Designing a minibinder against a DUF2155 domain-containing protein

How does a binder grip a surface that offers few side chains? This site on a DUF2155 domain-containing protein from Neoroseomonas includes glycine-rich strands, which present mostly flat backbone. Beside them lie methionines, cysteines and a tryptophan, along with a helix bearing both positive and negative charges. A helical minibinder of 75 residues has to meet these different chemistries together.

Target sequence: MSARLAALLVLPLLFGGARQAAAEDIVSYCGGGVTGGGGGLRIEADSAVLRLGRARAGAPIEETRLDTNAAYDRIAVLLDEAGSERMPPDAPSDMTCSITRHWQGKAHAVMWSMGHAPPVLRPVLREMEAAGR

Starting binder sequence: MKIEEIKKKLQRFLPPEEVREILRLIKKVIQEGDEVTVEDFIEEMTLFINGLNFSEEEKEYIIELIKELLRAVSQ

Co-folded model of the target and the binder:
């Protein structure tokens, strides 16, 4: 095999692997109802906090970077301690809140009717709330 | 302020069906919850309203109306 062929194989791996690594984040979101709109927060692994908004069903989600930072690893630990991956992924409701973790190319969501979050999630939700201030 | 007055004010911002659903959720939270549950509900509604296309002043007013509705139902 020529050196040129080996260089070509390395280049695609460096280019693709560096940018297609699955984003790790933790997203809280509350929405639904007749309009299908809502809002939330996204905490990125690098500590960035973004406010999420959607005016109605079918509208694109708008993202606004906030001046705050959040301890992503701490929130991830709290999710693990709550047993979030063992929680039901869906709950029937017209207006719902959720918390979703994207990790290792996978997503897991816990959903609940507004006002009825599983109590074990309260520490997670307190940290998410603080991040949005 | 009476429940019906607060509902009418909310309906200037939100569809009547959403106001009915919010009121239903409030009643359930009051019936089943404690002070911590009410605080959690307020934070979740704040997240919801903050995502909608209103001015910051309108968002604050809507959230205040929702708190008033909680108080009216609690009586």
């Amino acid at each position: 095999m020529s050196a040129r062929l080996a260089a070509l194989l390395v280049l695609p791996l460096l280019f693709g692997g560096a940018r297609q690594a699955a984003a790790e984040d933790i997203v809280s979101y509350c929405g639904g109802g007749v309009t299908g709109g809502g809002g939330g927060l996204r905490i990125e692994a690098d500590s960035a906090v973004l406010r999420l908004g959607r005016a109605r069903a079918g509208a694109p989600i708008e993202e606004t970077r906030l001046d705050t930072n959040a301890a992503y690893d701490r929130i991830a630990v709290l999710l693990d301690e709550a047993g979030s991956e063992r929680m039901p992924p869906d709950a029937p409701s017209d207006m719902t809140c959720s918390i979703t973790r994207h990790w290792q190319g996978k997503a897991h969501a816990v959903m609940w009717s507004m006002g009825h979050a599983p109590p074990v999630l309260r520490p997670v939700l307190r940290e998410m709330e603080a991040a949005g201030r | 302020m009476k429940i019906e007055e607060i509902k009418k004010k909310l309906q200037r911002f939100l569809p009547p069906e959403e106001v009915r659903e919010i009121l239903r959720l409030i009643k359930k939270v009051i019936q089943e919850g404690d002070e911590v549950t009410v605080e959690d509900f307020i934070e979740e509604m704040t997240l919801f309203i903050n995502g909608l296309n209103f001015s910051e002043e309108e968002k604050e007013y809507i959230i205040e109306l929702i708190k008033e509705l909680l108080r009216a139902v609690s009586q």

All structures and binding outcomes here are computational predictions rather than measurements.

At the start, binder helix 2 lies against target Val34, Thr35, Met95 and His116. Binder helix 3 runs from target Arg122 and Arg126, past Trp112 and Met114, to the glycine-rich strands. Each trial makes substitutions in the parent sequence, meaning the best design so far.

1. The p.Glu32Leu/p.Leu47Met variant may well bind the target as tightly as the parent sequence, according to the prediction. At binder position 32, leucine gives up a hydrogen bond to target His116. Binder Met47 keeps leucine's contacts with target Cys30 and Gly40 and also reaches Ser28, Tyr29 and Gly39. Either both changes matter little or they cancel, and neither is kept.

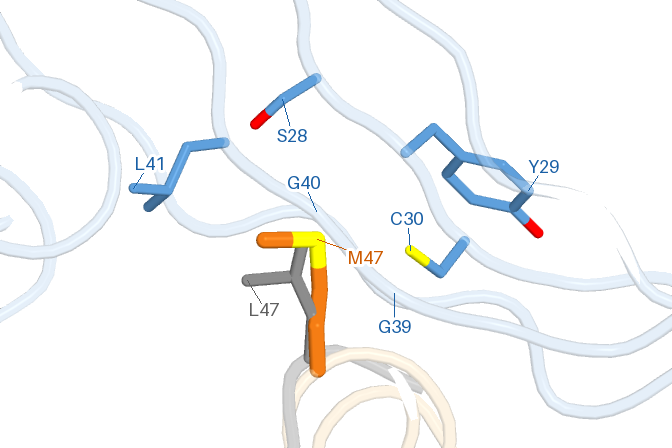
Binder p.Leu47Met near target Ser28, Tyr29, Cys30, Gly39 and Gly40, with the old side chain gray, the new one orange and target residues blue. Only one of the repeated predictions is pictured each time, with dashes for its possible hydrogen bonds; the text counts only contacts that most of the models share.

2. With p.Val36Asp/p.Phe48Tyr, the binder is expected to bind more tightly. Binder Asp36 adds a salt bridge to target Arg122, which valine only rests against. Binder Tyr48 keeps the ring's contacts with target Cys30, Gly31, Gly37, Gly38 and Met95, loses Met114 and gains a hydrogen bond to Thr35. Either new polar interaction could contribute, and both substitutions enter the parent sequence.

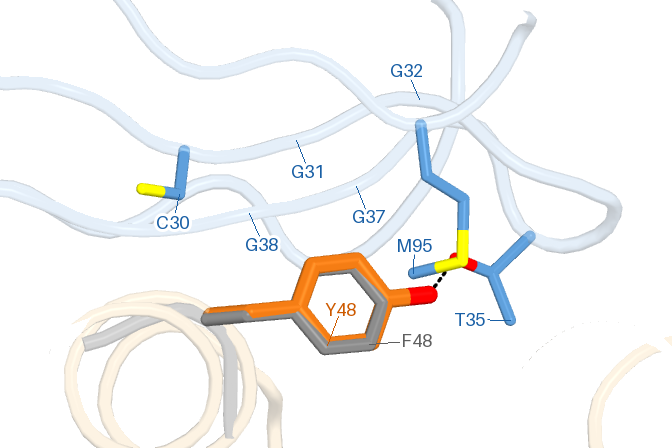
Binder p.Phe48Tyr among target Cys30, Gly31, Thr35, Gly37, Gly38 and Met95.

3. With p.Leu52Val/p.Glu56Phe, the predicted affinity for the target falls. Leu52, in the binder loop after helix 3, covers target Gly37, whereas the shorter valine only grazes Gly38 and Arg54. In binder helix 4, neither the parent's Glu56 nor the new phenylalanine holds a lasting target contact. Lost packing is a plausible cause, although Phe56 may contribute. The pair is dropped.

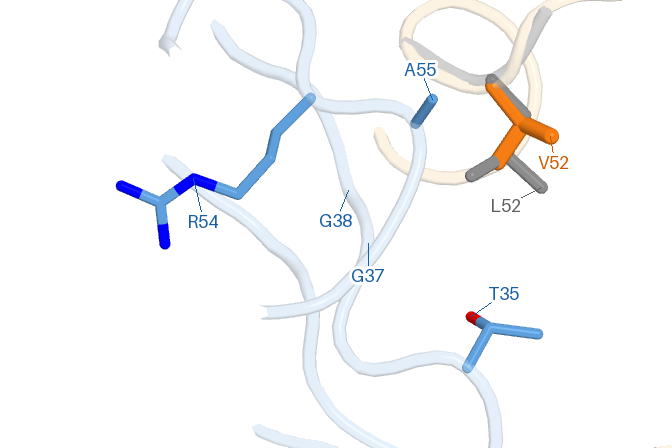
Binder p.Leu52Val beside target Gly37, Gly38 and Arg54.

4. As modelled, the p.Glu32Gln/p.Leu52Glu variant may well bind less tightly than the parent sequence. Binder Gln32 loses the hydrogen bond to target His116. Binder Glu52 leaves target Gly37, as does the binder's Tyr48, and the backbone hydrogen bond between binder Gly51 and target Arg54 disappears. A carboxylate, which prefers water, probably makes a poor cover for glycine. The parent stands.

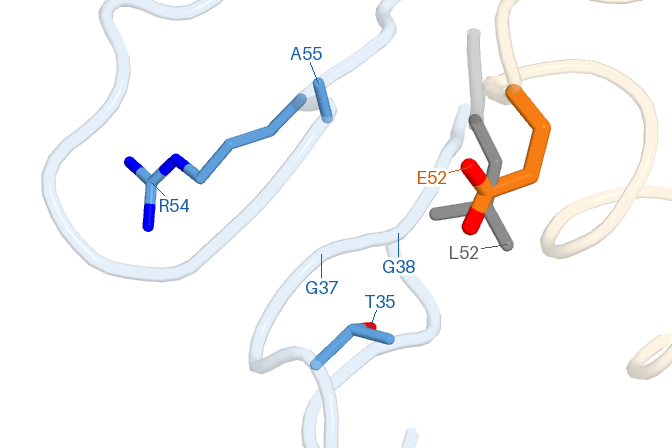
Binder p.Leu52Glu with target Thr35, Gly37, Gly38, Arg54 and Ala55.

5. With p.Asp36Glu/p.Tyr48Phe, the binder is expected to bind about as tightly. Binder Glu36 preserves the salt bridge to target Arg122, while Phe48 retains much of the ring's packing without the hydrogen bond to target Thr35. This suggests that the acid matters more than the hydroxyl in trial 2. The parent keeps Asp36 and Tyr48.

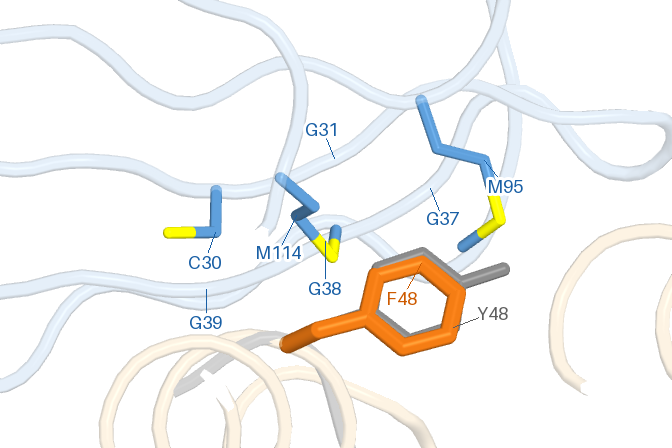
Binder p.Tyr48Phe among target Cys30, Gly31, Gly38, Met95 and Met114.

6. With p.Glu32Asp/p.Gly51Arg, the computed affinity falls sharply. Binder Asp32 no longer holds target His116. At the end of binder helix 3, the new arginine contacts target Gly38 and Gly53 and forms a salt bridge with Glu62, but glycine's backbone hydrogen bond to target Arg54 is gone. Binder Leu47 and Tyr48 also lose some packing, so the added bulk may unseat the helix. Both substitutions are discarded.

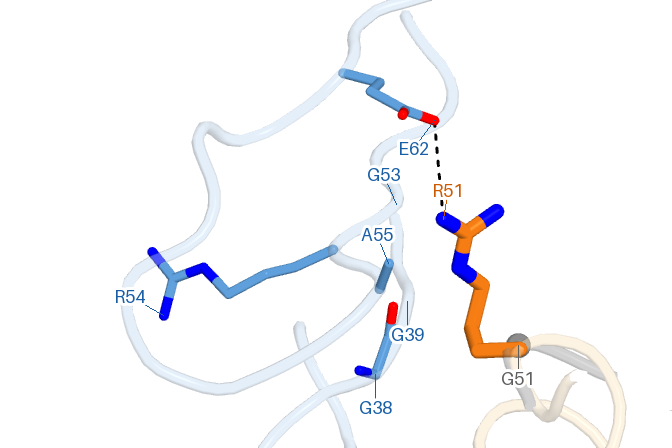
Binder p.Gly51Arg near target Gly38, Gly53, Arg54 and Glu62, with the old binder laid onto the new pose.

7. The prediction is that p.Leu25Asp/p.Asp36Ile may well bind less tightly than the parent sequence. Leu25 in binder helix 2 leans on target Met95, which aspartate hardly reaches. Binder Ile36 still touches target Arg122 but cannot pair with its charge. A hydrophobic contact and a salt bridge go together, so their costs cannot be separated. Neither change is kept.

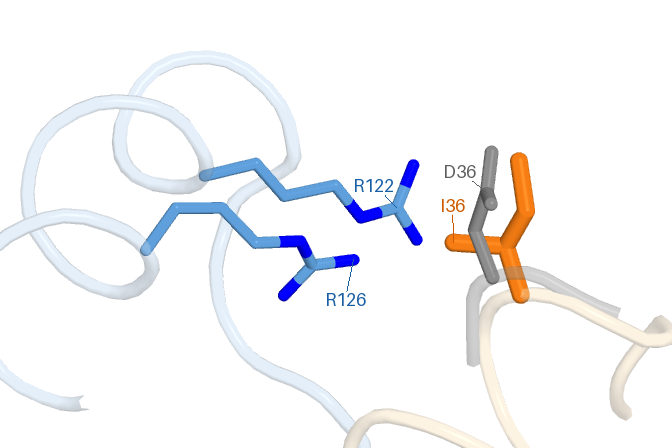
Binder p.Asp36Ile beside target Arg122 and Arg126.

8. With p.Leu25Asp/p.Asp40Tyr, the binder is expected to bind less tightly. Binder Asp25 again makes scant contact with target Met95. Binder Tyr40 trades salt bridges with target Arg122 and Arg126 for packing against Arg122 and Leu125 and a hydrogen bond to Arg126. Losing binder Leu25 is a suspect shared with trial 7, but each trial also removes an acid facing the arginines. The parent is unchanged.

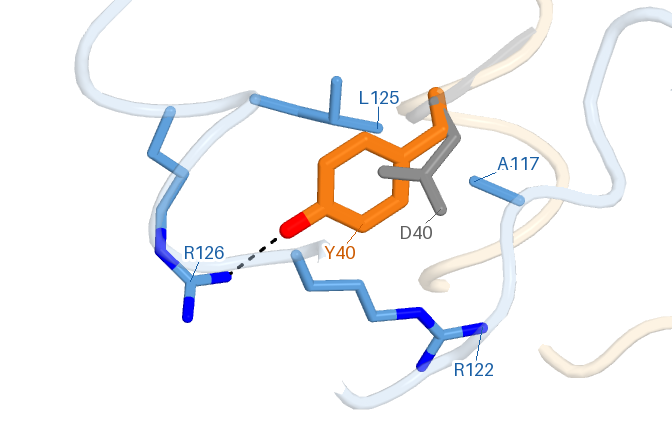
Binder p.Asp40Tyr with target Arg122, Leu125 and Arg126.

9. With p.Glu18Asp/p.Glu44Gln, the predicted affinity rises. In binder helix 2, Asp18 keeps the hydrogen bond to the backbone of target Val34, adds bonds to the backbone and side chain of Thr35, and touches Gly33 and Met95. Binder Gln44, like glutamate, sits against target Cys30 and Cys97 and hydrogen bonds to Trp112 and the Gly115 backbone. The shorter acid may fit the target loop better, and a neutral amide may cost less to bury. Neither is tested alone, and both are carried forward.

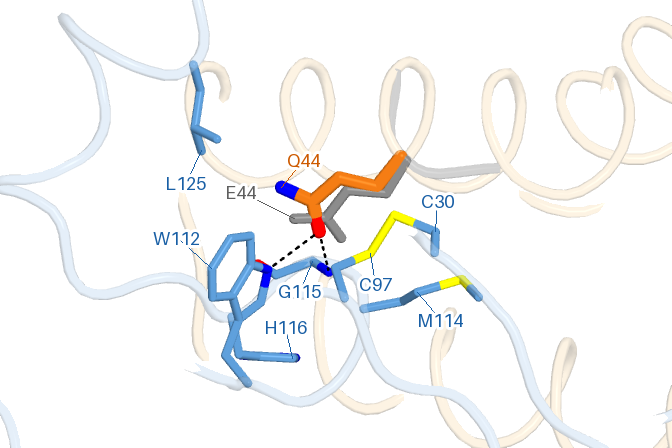
Binder p.Glu44Gln among target Cys30, Cys97, Trp112 and Gly115.

10. By computation, the p.Glu43Ser/p.Leu47Phe variant may well bind as tightly as the new parent sequence. Binder Ser43 removes a negative charge next to target Glu129. Binder Phe47 adds target Leu41 and Glu129 to leucine's contacts. Both changes look helpful, so the contacts do not explain the level outcome. Neither is adopted.

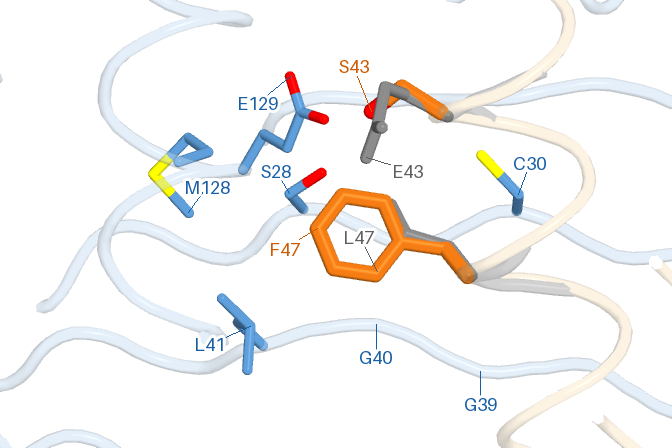
Binder p.Glu43Ser/p.Leu47Phe near target Cys30, Gly40, Leu41 and Glu129.

11. With p.Lys28Met/p.Glu39Asp, the binder is expected to bind about as tightly. Binder Met28 lies against target His116 as lysine does, suggesting that this contact needs no charge. The shorter binder Asp39 loses a salt bridge to target Arg126 but also withdraws from the like charge of Glu129, which may compensate. The parent stays.

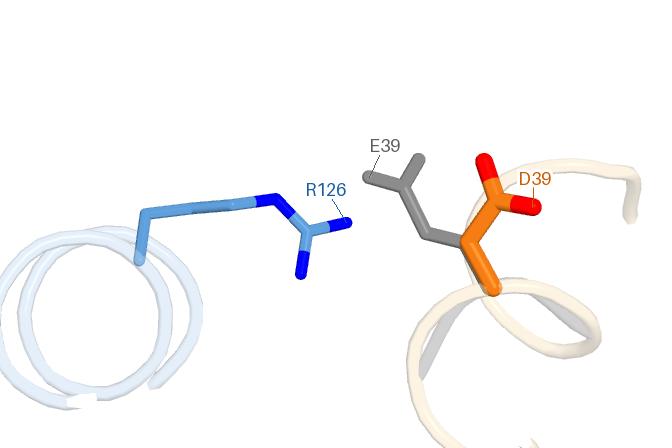
Binder p.Glu39Asp beside target Arg126.

12. With p.Glu32Lys/p.Glu43Ser, the modelled affinity stays about where it was. In this parent, binder Glu32 only brushes target His116, and lysine finds no stable partner, so the charge reversal has little to disrupt. Binder Ser43 largely lets go of target Glu129. Neither substitution is retained.

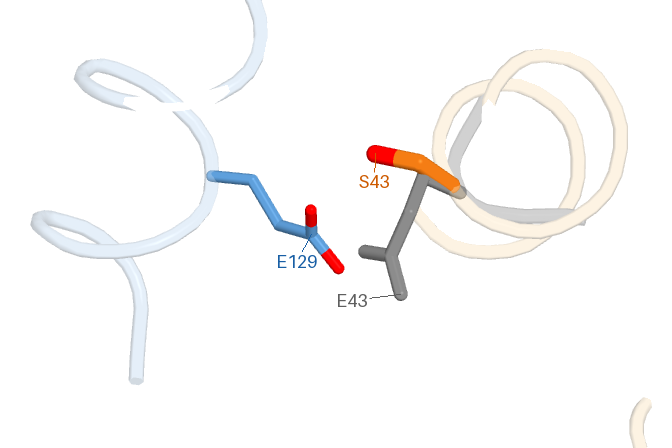
Binder p.Glu43Ser beside target Glu129.

13. The p.Glu43Gly/p.Leu47Gln variant, as predicted, may well bind as tightly as the parent sequence. Binder Gly43 scarcely meets target Glu129. Binder Gln47 maintains packing with target Cys30 and Gly40, adds Gly39 and hydrogen bonds to Ser28. Position 47 thus appears to accept a polar side chain, though glycine's tendency to destabilize helices could mask a gain. The parent is retained.

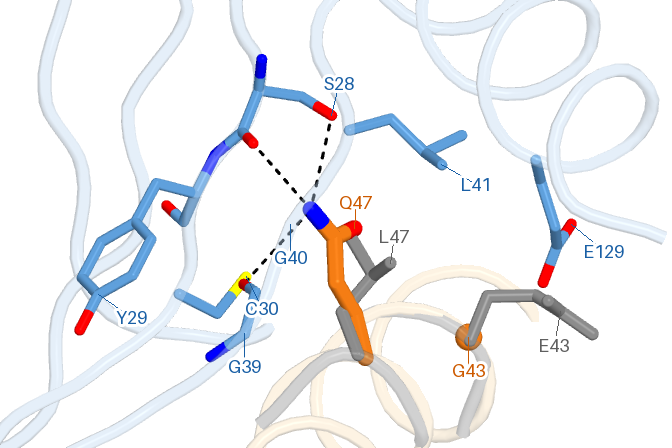
Binder p.Glu43Gly/p.Leu47Gln with target Ser28, Cys30, Gly39, Gly40 and Glu129.

14. With p.Lys28Met/p.Glu43His, binding is expected to be about as tight. Binder Met28 again preserves the contact with target His116, and binder His43 rests on target Glu129 without glutamate's negative charge. Binder Asp18 loses its bond to the backbone of target Thr35. Relieving the apparent repulsion again brings no net benefit, perhaps because water screens it. The pair is set aside.

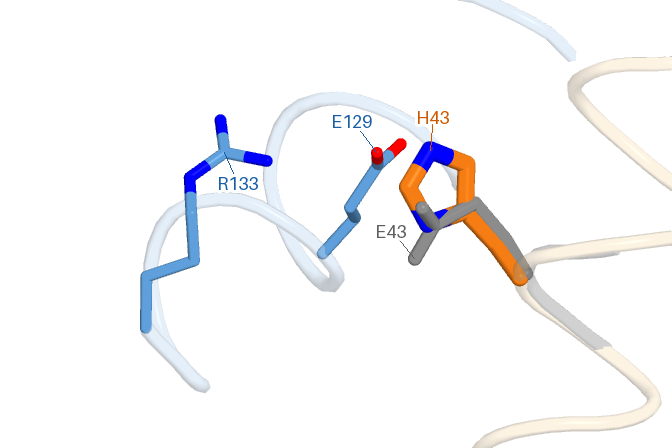
Binder p.Glu43His near target Glu129 and Arg133.

15. With p.Leu47Phe/p.Leu52Asp, the predicted affinity falls steeply. Binder Phe47 keeps target Cys30 and exchanges Gly40 for Leu41. Binder Asp52 abandons target Gly37 and only skims Ala55. Since Phe47 is tolerated in trial 10, the short, charged aspartate is the likelier cause. Neither goes forward.

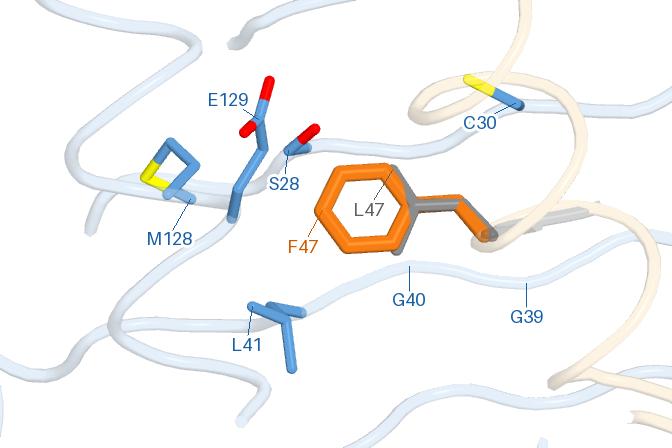
Binder p.Leu47Phe near target Cys30, Gly40 and Leu41.

16. As computed, the p.Asp36Glu/p.Glu43Ser variant may well bind as tightly as the parent sequence. In this parent, binder Asp36 touches target Arg122 without a salt bridge, and the longer glutamate restores one. Binder Ser43 retreats from target Glu129, while binder Glu39 loses packing against target Arg126. These exchanges may offset one another, and the parent stands.

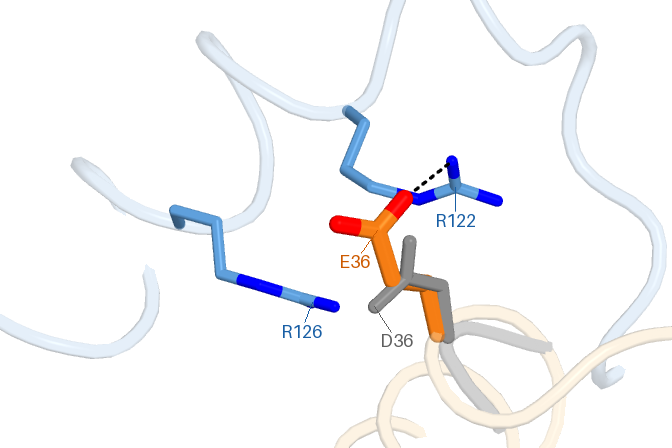
Binder p.Asp36Glu beside target Arg122 and Arg126.

17. With p.Ile22Phe/p.Leu52Tyr, the binder is expected to bind about as tightly. Phe22 in binder helix 2 takes over isoleucine's contact with target Met95. Binder Tyr52 still covers target Gly37, hydrogen bonds to its backbone and reaches Thr35. Unlike valine and the acids, tyrosine preserves leucine's packing, which may explain why it is tolerated. Neither substitution is adopted.

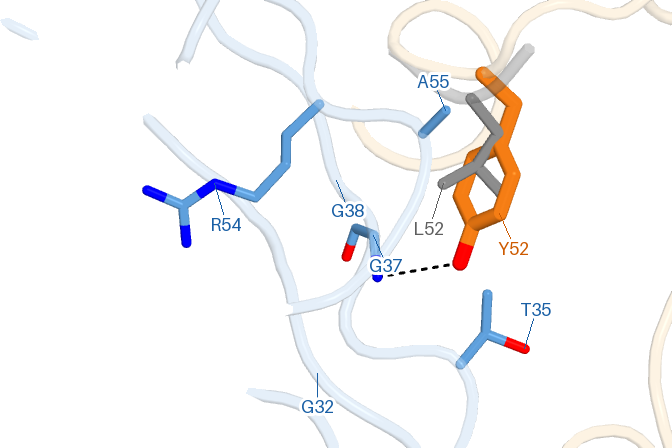
Binder p.Leu52Tyr with target Thr35, Gly37 and Gly38.

The best design overall comes from trial 9 and carries p.Glu18Asp/p.Val36Asp/p.Glu44Gln/p.Phe48Tyr. It is predicted to bind more tightly than the starting binder, and its interface is modelled with confidence.

Final binder sequence: MKIEEIKKKLQRFLPPEDVREILRLIKKVIQEGDEDTVEDFIEQMTLYINGLNFSEEEKEYIIELIKELLRAVSQ

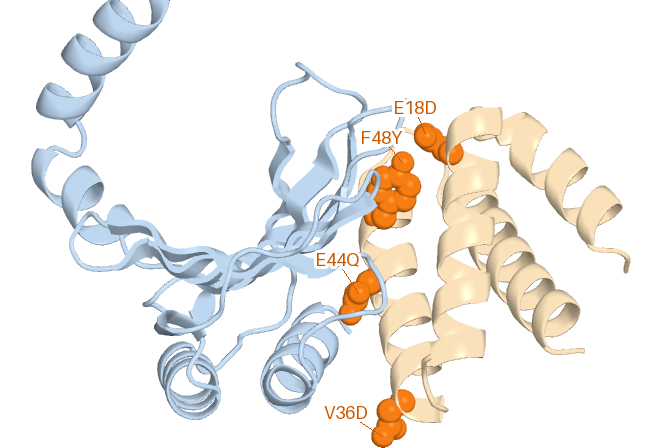
The final complex, with the target pale blue, the binder pale orange and side chains that differ from the start as orange spheres.

The predictions favor a binder that lies close against the target's glycine-rich strands. This means an aromatic ring at binder position 48, glycine at 51 with its backbone bonded to target Arg54, and leucine or tyrosine at binder position 52 to cover target Gly37. Hydrophobic side chains at binder positions 22 and 25 suit target Met95. Binder Asp18 and Gln44, favored as a pair, supply hydrogen bonds to the target's Val34 and Thr35 loop and to its Trp112 and Gly115, respectively. Acids at binder positions 36 and 40 complement target Arg122 and Arg126.

Binder positions 28, 32, 39, 43 and 47 appear more permissive, and extra contacts there need not improve predicted binding. The changes to avoid, all inferred from paired substitutions, are a bulky residue such as arginine at binder position 51, valine or an acid at 52, aspartate at 25, and probably the loss of either acid at 36 or 40.